Interviewer: The starting design is a 73-residue minibinder with this sequence: SRRERLIREIEYYIRELEKFLAYLIEQGASEAFLAALKRFIKLLKRDLAHAKGETYEELRNAAENALKFFRNN

Its target is a DUF952 domain-containing protein from Haloarchaeobius: MGLILHIVPESDWDDDADEYRPPSLDEEGFIHCSKPEQVEDVANHPANDFPDDSLLVCIDESKVDADIEYEDGFPHIYGPLNTDAVASVVEFPITDEGEFGLPISVAMVEADVIKNSGT

Co-folded model of the target and the binder:
């Protein structure tokens, strides 16, 4: 187990909440997540329209209370996200050309999560 | 120059990280940690390449990230 990522508009993230319940949880039954190697393709895919101020919620998979199922290699959280599973929340950088790029800080958080989980 | 010294410093950190990666592979470190280290090196190289065309502050940020990784690992 390691780090999984969730893309969220800044306005939809509450730093003080004990759990996170995006609309997809009610509408689809799960929270959409990505592995670090997947997240740029998701963010930049033409079918998606993430706002420029989007955040990356960096989640320690081993600390998530709800069930996680992988669909086509993508992690899905089937329930609310307990926010004590969140290792870090960082800005998702976007270029002047409108392309999201994985920030190097995510690789640092990933290494910390793995080191601390024994994985 | 300050800029050129900083570029050489980051290049040194990349070389040391690549040596560390080779060492961890030989020691049988977890596949998950190896993947994280490989990702860090890849992104550091990307940030260096970008910063060579940009500002001193971007170079300083790249150097600080490399140093922080060494201190934490």
């Amino acid at each position: 187990m390691g780090l999984i990522l969730h893309i969220v508009p800044e306005s939809d993230w509450d730093d003080d909440a004990d759990e996170y319940r995006p609309p997809s949880l009610d509408e689809e039954g799960f929270i959409h997540c990505s592995k670090p190697e997947q997240v740029e393709d998701v963010a930049n895919h033409p079918a998606n329209d993430f706002p420029d101020d989007s955040l990356l919620v960096c989640i320690d998979e081993s600390k998530v209370d709800a069930d996680i199922e992988y669909e086509d290699g993508f992690p899905h959280i089937y329930g609310p996200l307990n926010t004590d599973a969140v290792a870090s929340v960082v800005e998702f950088p976007i270029t002047d050309e409108g392309e999201f790029g994985l920030p190097i800080s995510v690789a640092m958080v990933e290494a910390d999560v793995i080191k601390n989980s024994g994985t | 120059s300050r800029r050129e010294r900083l570029i050489r410093e980051i290049e040194y950190y990349i070389r040391e990280l690549e040596k560390f990666l080779a060492y961890l592979i030989e020691q049988g470190a977890s596949e998950a940690f190896l993947a994280a280290l490989k990702r860090f090196i890849k992104l550091l190289k990307r940030d260096l390449a970008h910063a060579k065309g940009e500002t001193y502050e971007e170079l300083r940020n790249a150097a600080e990230n490399a140093l922080k990784f060494f201190r934490n690992n």

How do they fit together?

Designer: Structures and outcomes here are all computed, with nothing measured in an assay. The binder's second helix lies along a target helix. Binder A32, F33, A36, F40, L43 and L44 cover a largely nonpolar strip running from target L102 to I114, while binder R39 pairs with target E37 and E110. The binder's third helix adds contacts around target M108, A111 and K115.

Interviewer: That design is our template until a swap improves on it. The first round is L44W, at a second-helix leucine that rests on target I104. Is predicted binding preserved?

Designer: No, it's greatly reduced. The variant has no reliable placement on the target, so I can't describe new contacts. Tryptophan's broad, rigid rings may not fit where leucine does.

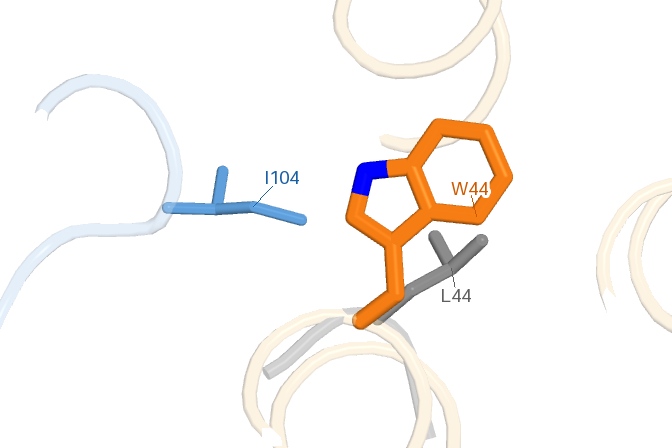
L44W on the template's pose near target I104, with the old side chain gray, the new one orange and target residues blue. These views use one predicted model apiece and draw its polar contacts as dashes; only those that persist from model to model count as bonds in the text.

Interviewer: Binder K38, on the same helix, has no consistent contact with the target. Is modelled binding lower or higher after K38I?

Designer: Neither; essentially the same. Isoleucine doesn't engage the target either, which probably explains why losing the charge matters so little. The template keeps its lysine.

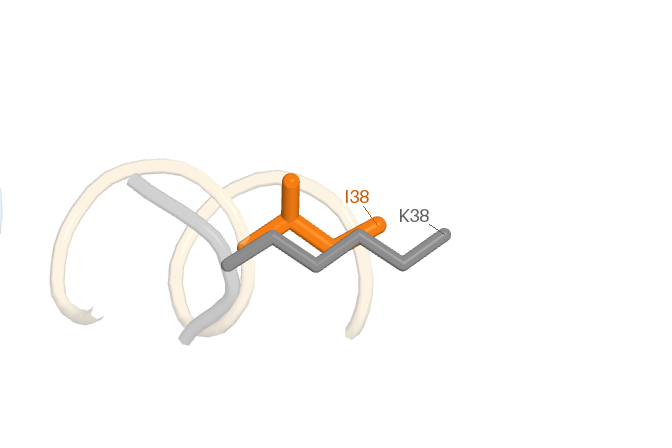
K38I, with no target residue near enough to draw.

Interviewer: Binder D47, also on the second helix, only grazes target I104. I'd welcome your opinion on whether D47I pushes predicted affinity up or down.

Designer: Far down, and no convincing complex emerges. That faint contact doesn't explain the loss, though aspartate might be supporting the binder's own structure.

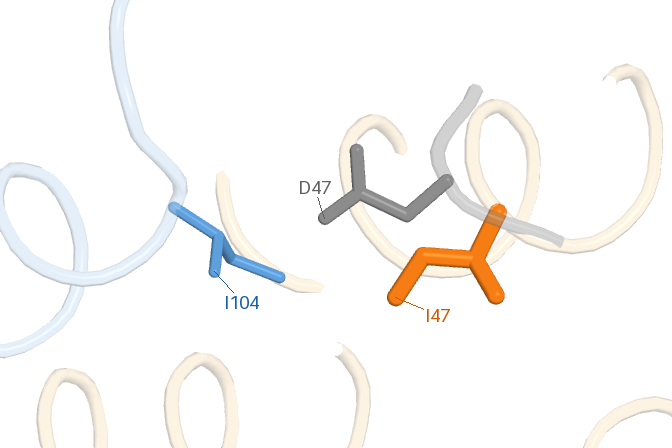
D47I on the template's pose, beside target I104.

Interviewer: F33R replaces a second-helix ring that lies against target A111 and I114. Is binding expected to hold?

Designer: Yes, it's essentially preserved. Arginine just brushes target I114 and T119, and binder A36 loses contact with target A111. The ring seems dispensable at this end of the interface, but the swap isn't carried forward.

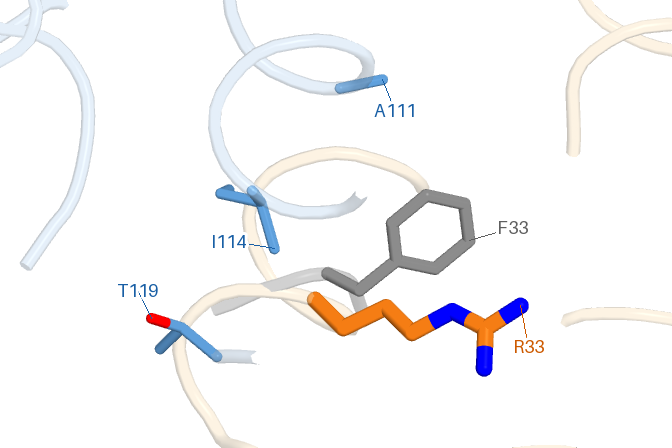
F33R with target A111, I114 and T119.

Interviewer: L44E puts an acid in place of the leucine touching target I104. Is predicted binding lower or higher?

Designer: Much lower, with no dependable pose. A carboxylate is costly to pull out of water, and a nonpolar neighbor like isoleucine would presumably offer nothing in return.

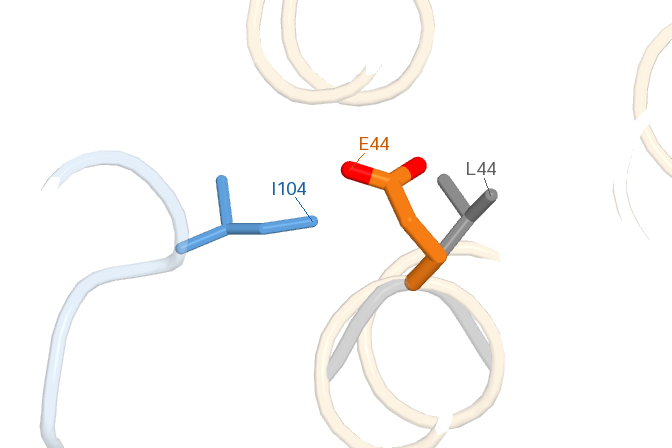
L44E on the template's pose, beside target I104.

Interviewer: Binder A36, on the second helix, nestles against target E110 and A111. Does A36Y push computed affinity up or down?

Designer: Sharply down, and the binder's placement becomes uncertain. My inference is that alanine's small methyl group lets the helices approach closely, leaving no room for a tyrosine ring.

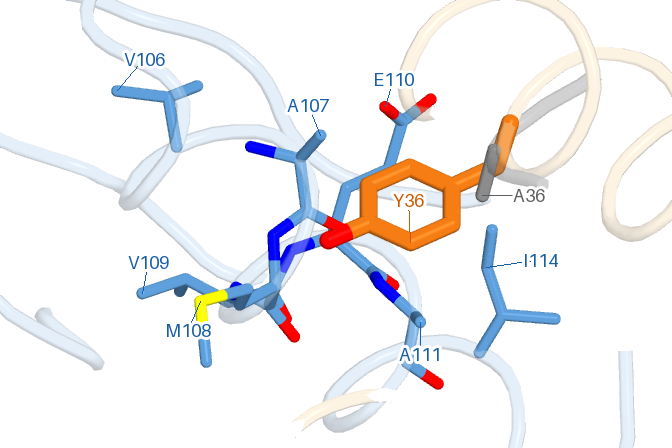
A36Y on the template's pose, with target residues including A107, E110, A111 and I114.

Interviewer: L44Y exchanges the leucine on target I104 for tyrosine. Is modelled binding preserved?

Designer: No, it's greatly reduced, and there's no trustworthy arrangement to inspect. Taken with tryptophan and glutamate, this suggests the position needs both leucine's modest size and its nonpolar character.

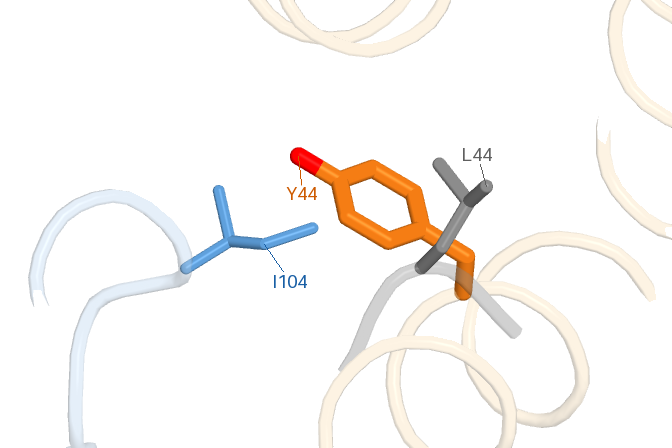
L44Y on the template's pose, beside target I104.

Interviewer: Next door, binder L43 sits against target L102 and I104. Is predicted binding lower or higher after L43M?

Designer: Much lower, without a clear docking position. Methionine is hydrophobic and similar in size, but unbranched and more flexible, so leucine's particular shape may be what this patch needs.

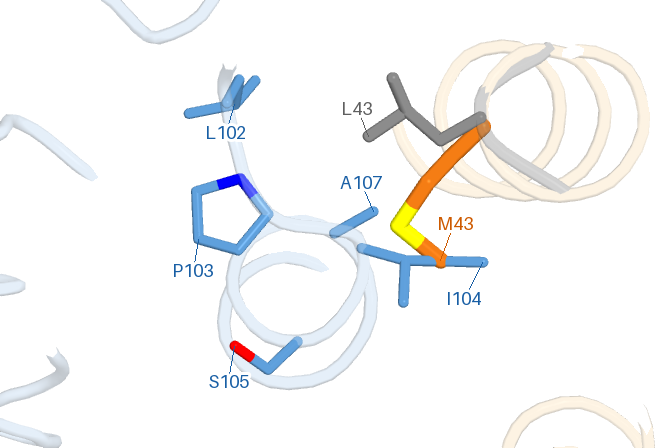
L43M on the template's pose, with target L102, P103, I104, S105 and A107.

Interviewer: Binder A32 touches target I114 from the start of the second helix. Would you expect A32T to move affinity up or down?

Designer: Down, in the prediction. Threonine still touches target I114 and adds a hydrogen bond to the backbone of target T119, while binder F33 loses target A111. Those changes don't clearly explain the drop, but they show that an added hydrogen bond needn't improve a design.

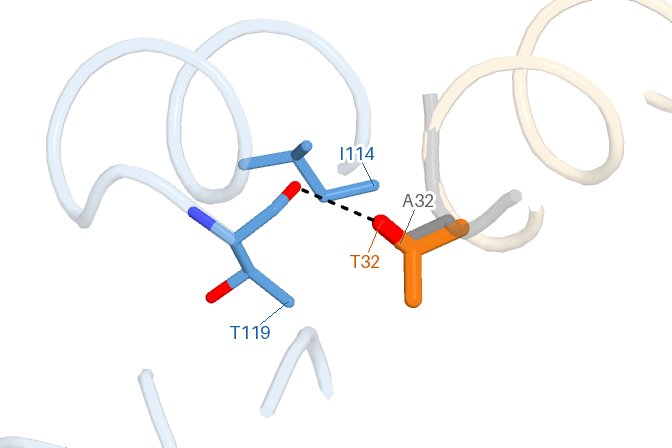
A32T with target I114 and T119.

Interviewer: R39H changes the second-helix arginine that leans on target P36 and A107 and forms salt bridges with target E37 and E110. Is predicted binding preserved?

Designer: No, it falls steeply, and the complex is poorly defined. Histidine is shorter and mostly neutral, so it probably can't bridge those glutamates.

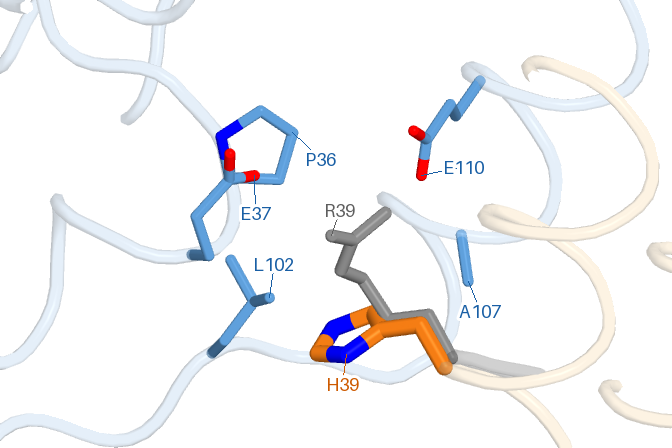
R39H on the template's pose, with target P36, E37, L102, A107 and E110.

Interviewer: Binder F20, on the first helix, makes no lasting target contact. Is computed binding lower or higher after F20R?

Designer: Much higher, and this becomes the template. The arginine makes no lasting contact either. Elsewhere, binder F69 gains target M108 and binder F33 loses target A111. The helices may settle differently, or the added positive charge may suit this acidic target, but the contacts don't establish a cause.

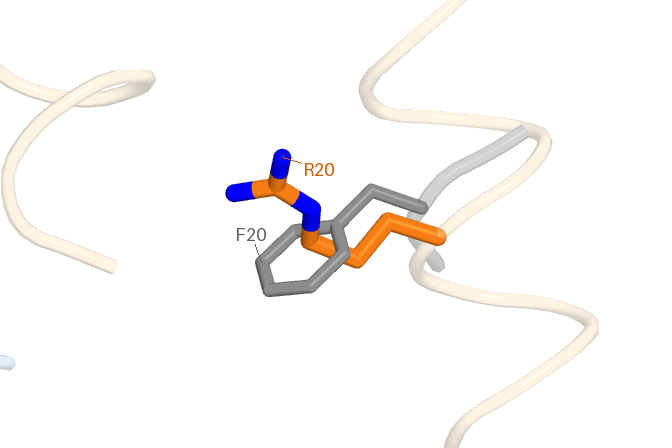
F20R, with no target residue near enough to draw.

Interviewer: On that template, R39N replaces the arginine bridging target E37 and E110. Does modelled affinity go up or down?

Designer: Far down, with no credible pose. Asparagine can form hydrogen bonds, but like histidine it lacks arginine's reach and dependable positive charge, which is the likely trouble.

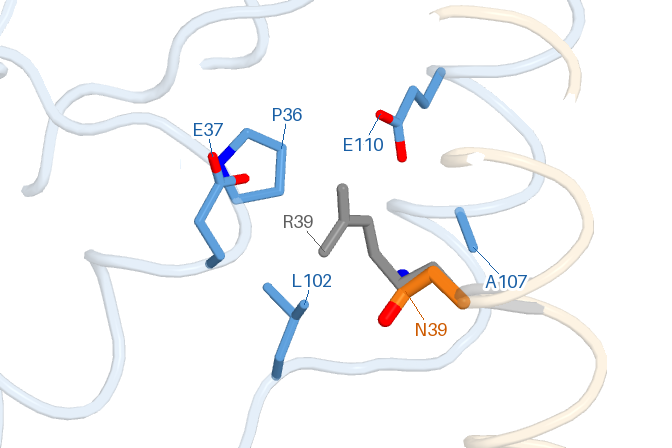
R39N on the template's pose, with target P36, E37, L102, A107 and E110.

Interviewer: A32P puts proline in place of the alanine beside target I114. Is predicted binding preserved?

Designer: Yes, essentially preserved, and proline keeps that contact. It often disrupts the middle of a helix but is easier to accommodate in the first turn, which probably applies here. The template retains alanine.

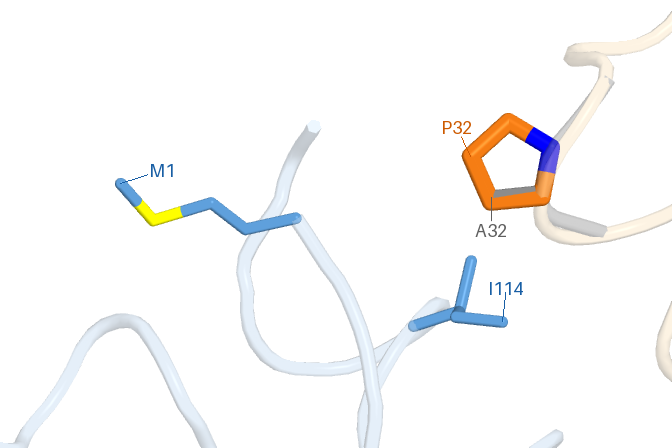
A32P with target M1 and I114.

Interviewer: At the end of the third helix, binder N72 hydrogen-bonds through its backbone to target K115. Is expected binding lower or higher after N72Y?

Designer: Much lower, and the binder can't be placed with confidence. Tyrosine has the same backbone atoms available, so the old contact doesn't account for this.

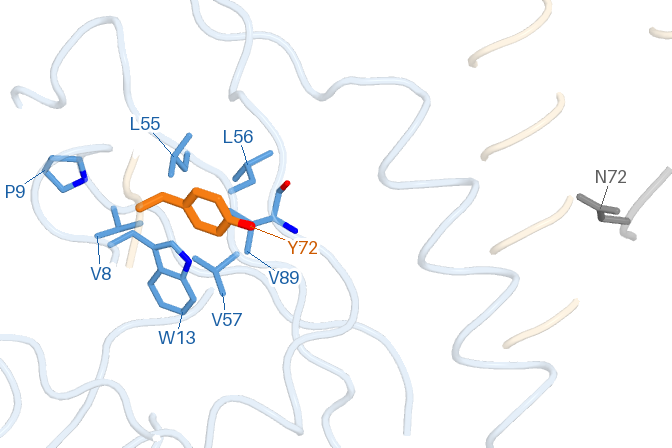
N72Y on the template's pose, with target residues including V8, P9, W13 and V57.

Interviewer: L44R trades the leucine against target I104 for arginine. Does that push predicted affinity up or down?

Designer: Far down. The binder adopts a different pose, with the arginine only skimming target A107. Both charges and both aromatic replacements fare badly, which points to a snug, nonpolar site.

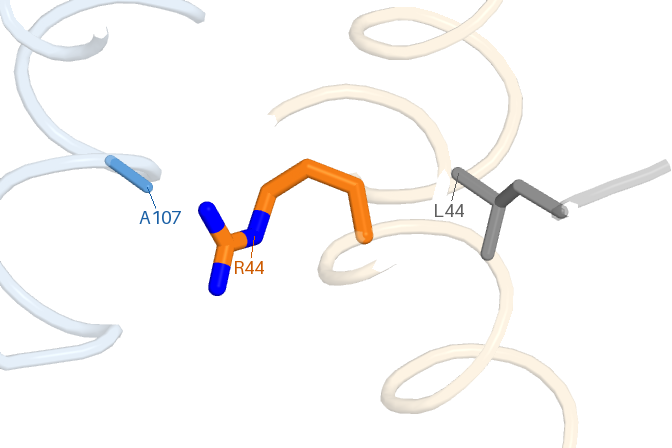
L44R with target A107, the old binder overlaid on the new pose.

Interviewer: Binder T55, at the start of the third helix, has no regular target contact. Is modelled binding preserved in the T55E variant?

Designer: Preserved and improved, so it joins F20R in the template. The glutamate has no regular contact itself, but binder K52 gains a salt bridge to target D96, and binder F70 settles onto target M108 and A111. Binder N65 and K68 leave target M108, and binder N72 loses its backbone bond to target K115. I suspect the third helix shifts, presenting a more hydrophobic face to the target.

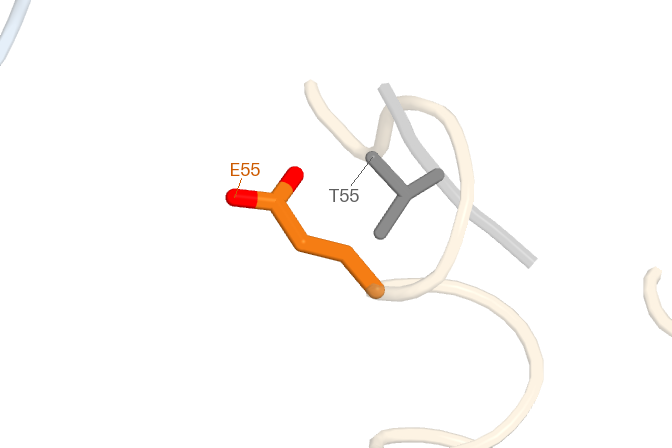
T55E, the old binder overlaid on the new pose, with no target residue near enough to draw.

Interviewer: In this template, binder F33 lies against both A111 and I114 of the target. Is predicted binding lower or higher after F33W?

Designer: Neither; about the same. Tryptophan keeps those contacts and reaches target K115, while binder F70 loses target M108. The gain and loss may offset each other, and phenylalanine stays.

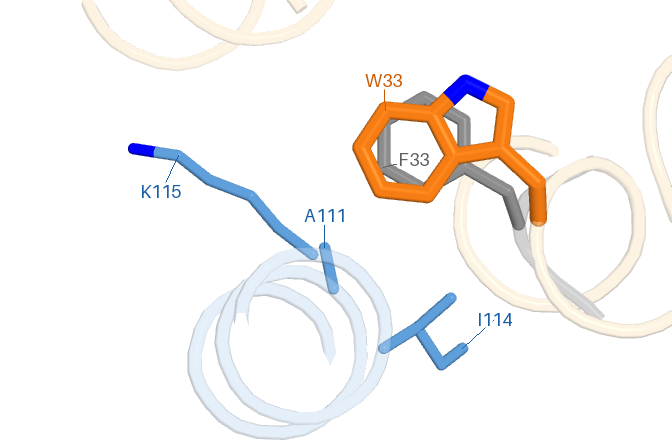
F33W with target A111, I114 and K115.

Interviewer: N73, the binder's terminal residue, rests against target K115 and hydrogen-bonds to it. Does N73D send computed affinity up or down?

Designer: Neither direction, it seems. Aspartate holds no steady contact, although its charge complements lysine. Binder F69 picks up target D112, and binder F70 loses target M108. The terminal contact probably contributes little, and the template is unchanged.

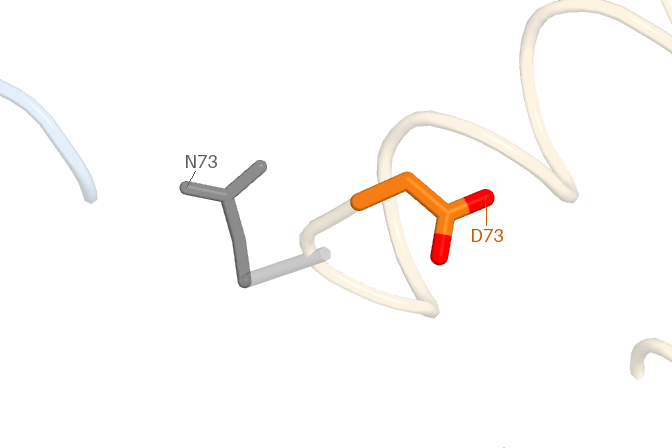
N73D, the old binder overlaid on the new pose, with no target residue near enough to draw.

Interviewer: A32K puts lysine where alanine meets target I114. Is predicted binding preserved?

Designer: Yes, essentially preserved. Lysine touches target M1 as well as I114, while the salt bridge from binder K52 to target D96 disappears. There seems to be room for a long, flexible side chain at this edge, but the swap isn't kept.

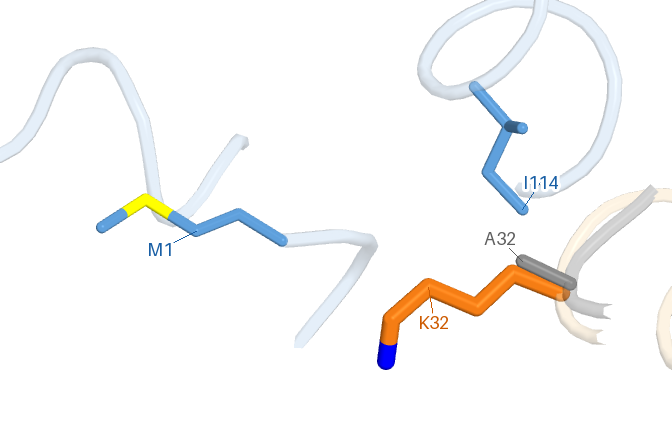
A32K with target M1 and I114.

Interviewer: Which design comes out best overall?

Designer: The one carrying F20R and T55E. Its predicted binding is far better than the starting design's, and its interface is modelled with confidence. Its sequence is: SRRERLIREIEYYIRELEKRLAYLIEQGASEAFLAALKRFIKLLKRDLAHAKGEEYEELRNAAENALKFFRNN

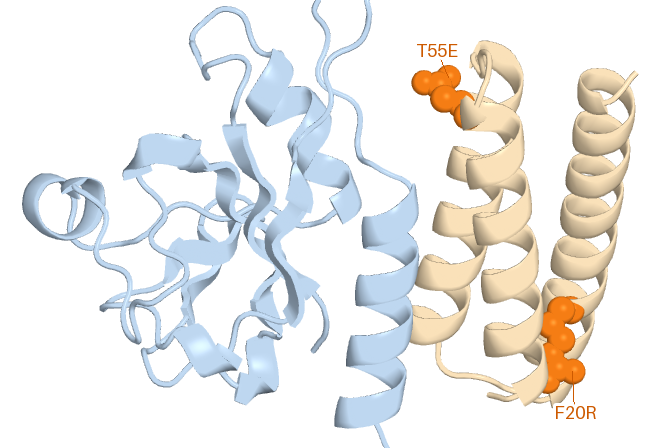
The whole final complex, with the target pale blue, the binder pale orange and the F20R and T55E side chains as orange spheres.

Interviewer: So what does this target want from a binder?

Designer: The predictions favor a closely fitted helix along the target's nonpolar strip. On the binder, that means a small alanine at 36, leucines at 43 and 44 against target I104, and a long, positive arginine at 39 between target E37 and E110. Binder F40, F69 and F70 cover target M108, and binder R46 and K52 pair with target E40 and D96, though no round tests those positions directly.

They also favor arginine at binder position 20 and glutamate at 55, apparently through indirect effects. Binder positions 33, 38 and 73 tolerate the swaps tried, and 32 accepts proline or lysine but does worse with threonine. Binder D47 and N72 are best kept, although their contacts don't say why. Above all, the predictions argue against bulk at 36, a shorter neutral residue at 39, methionine at 43, and charge or large rings at 44.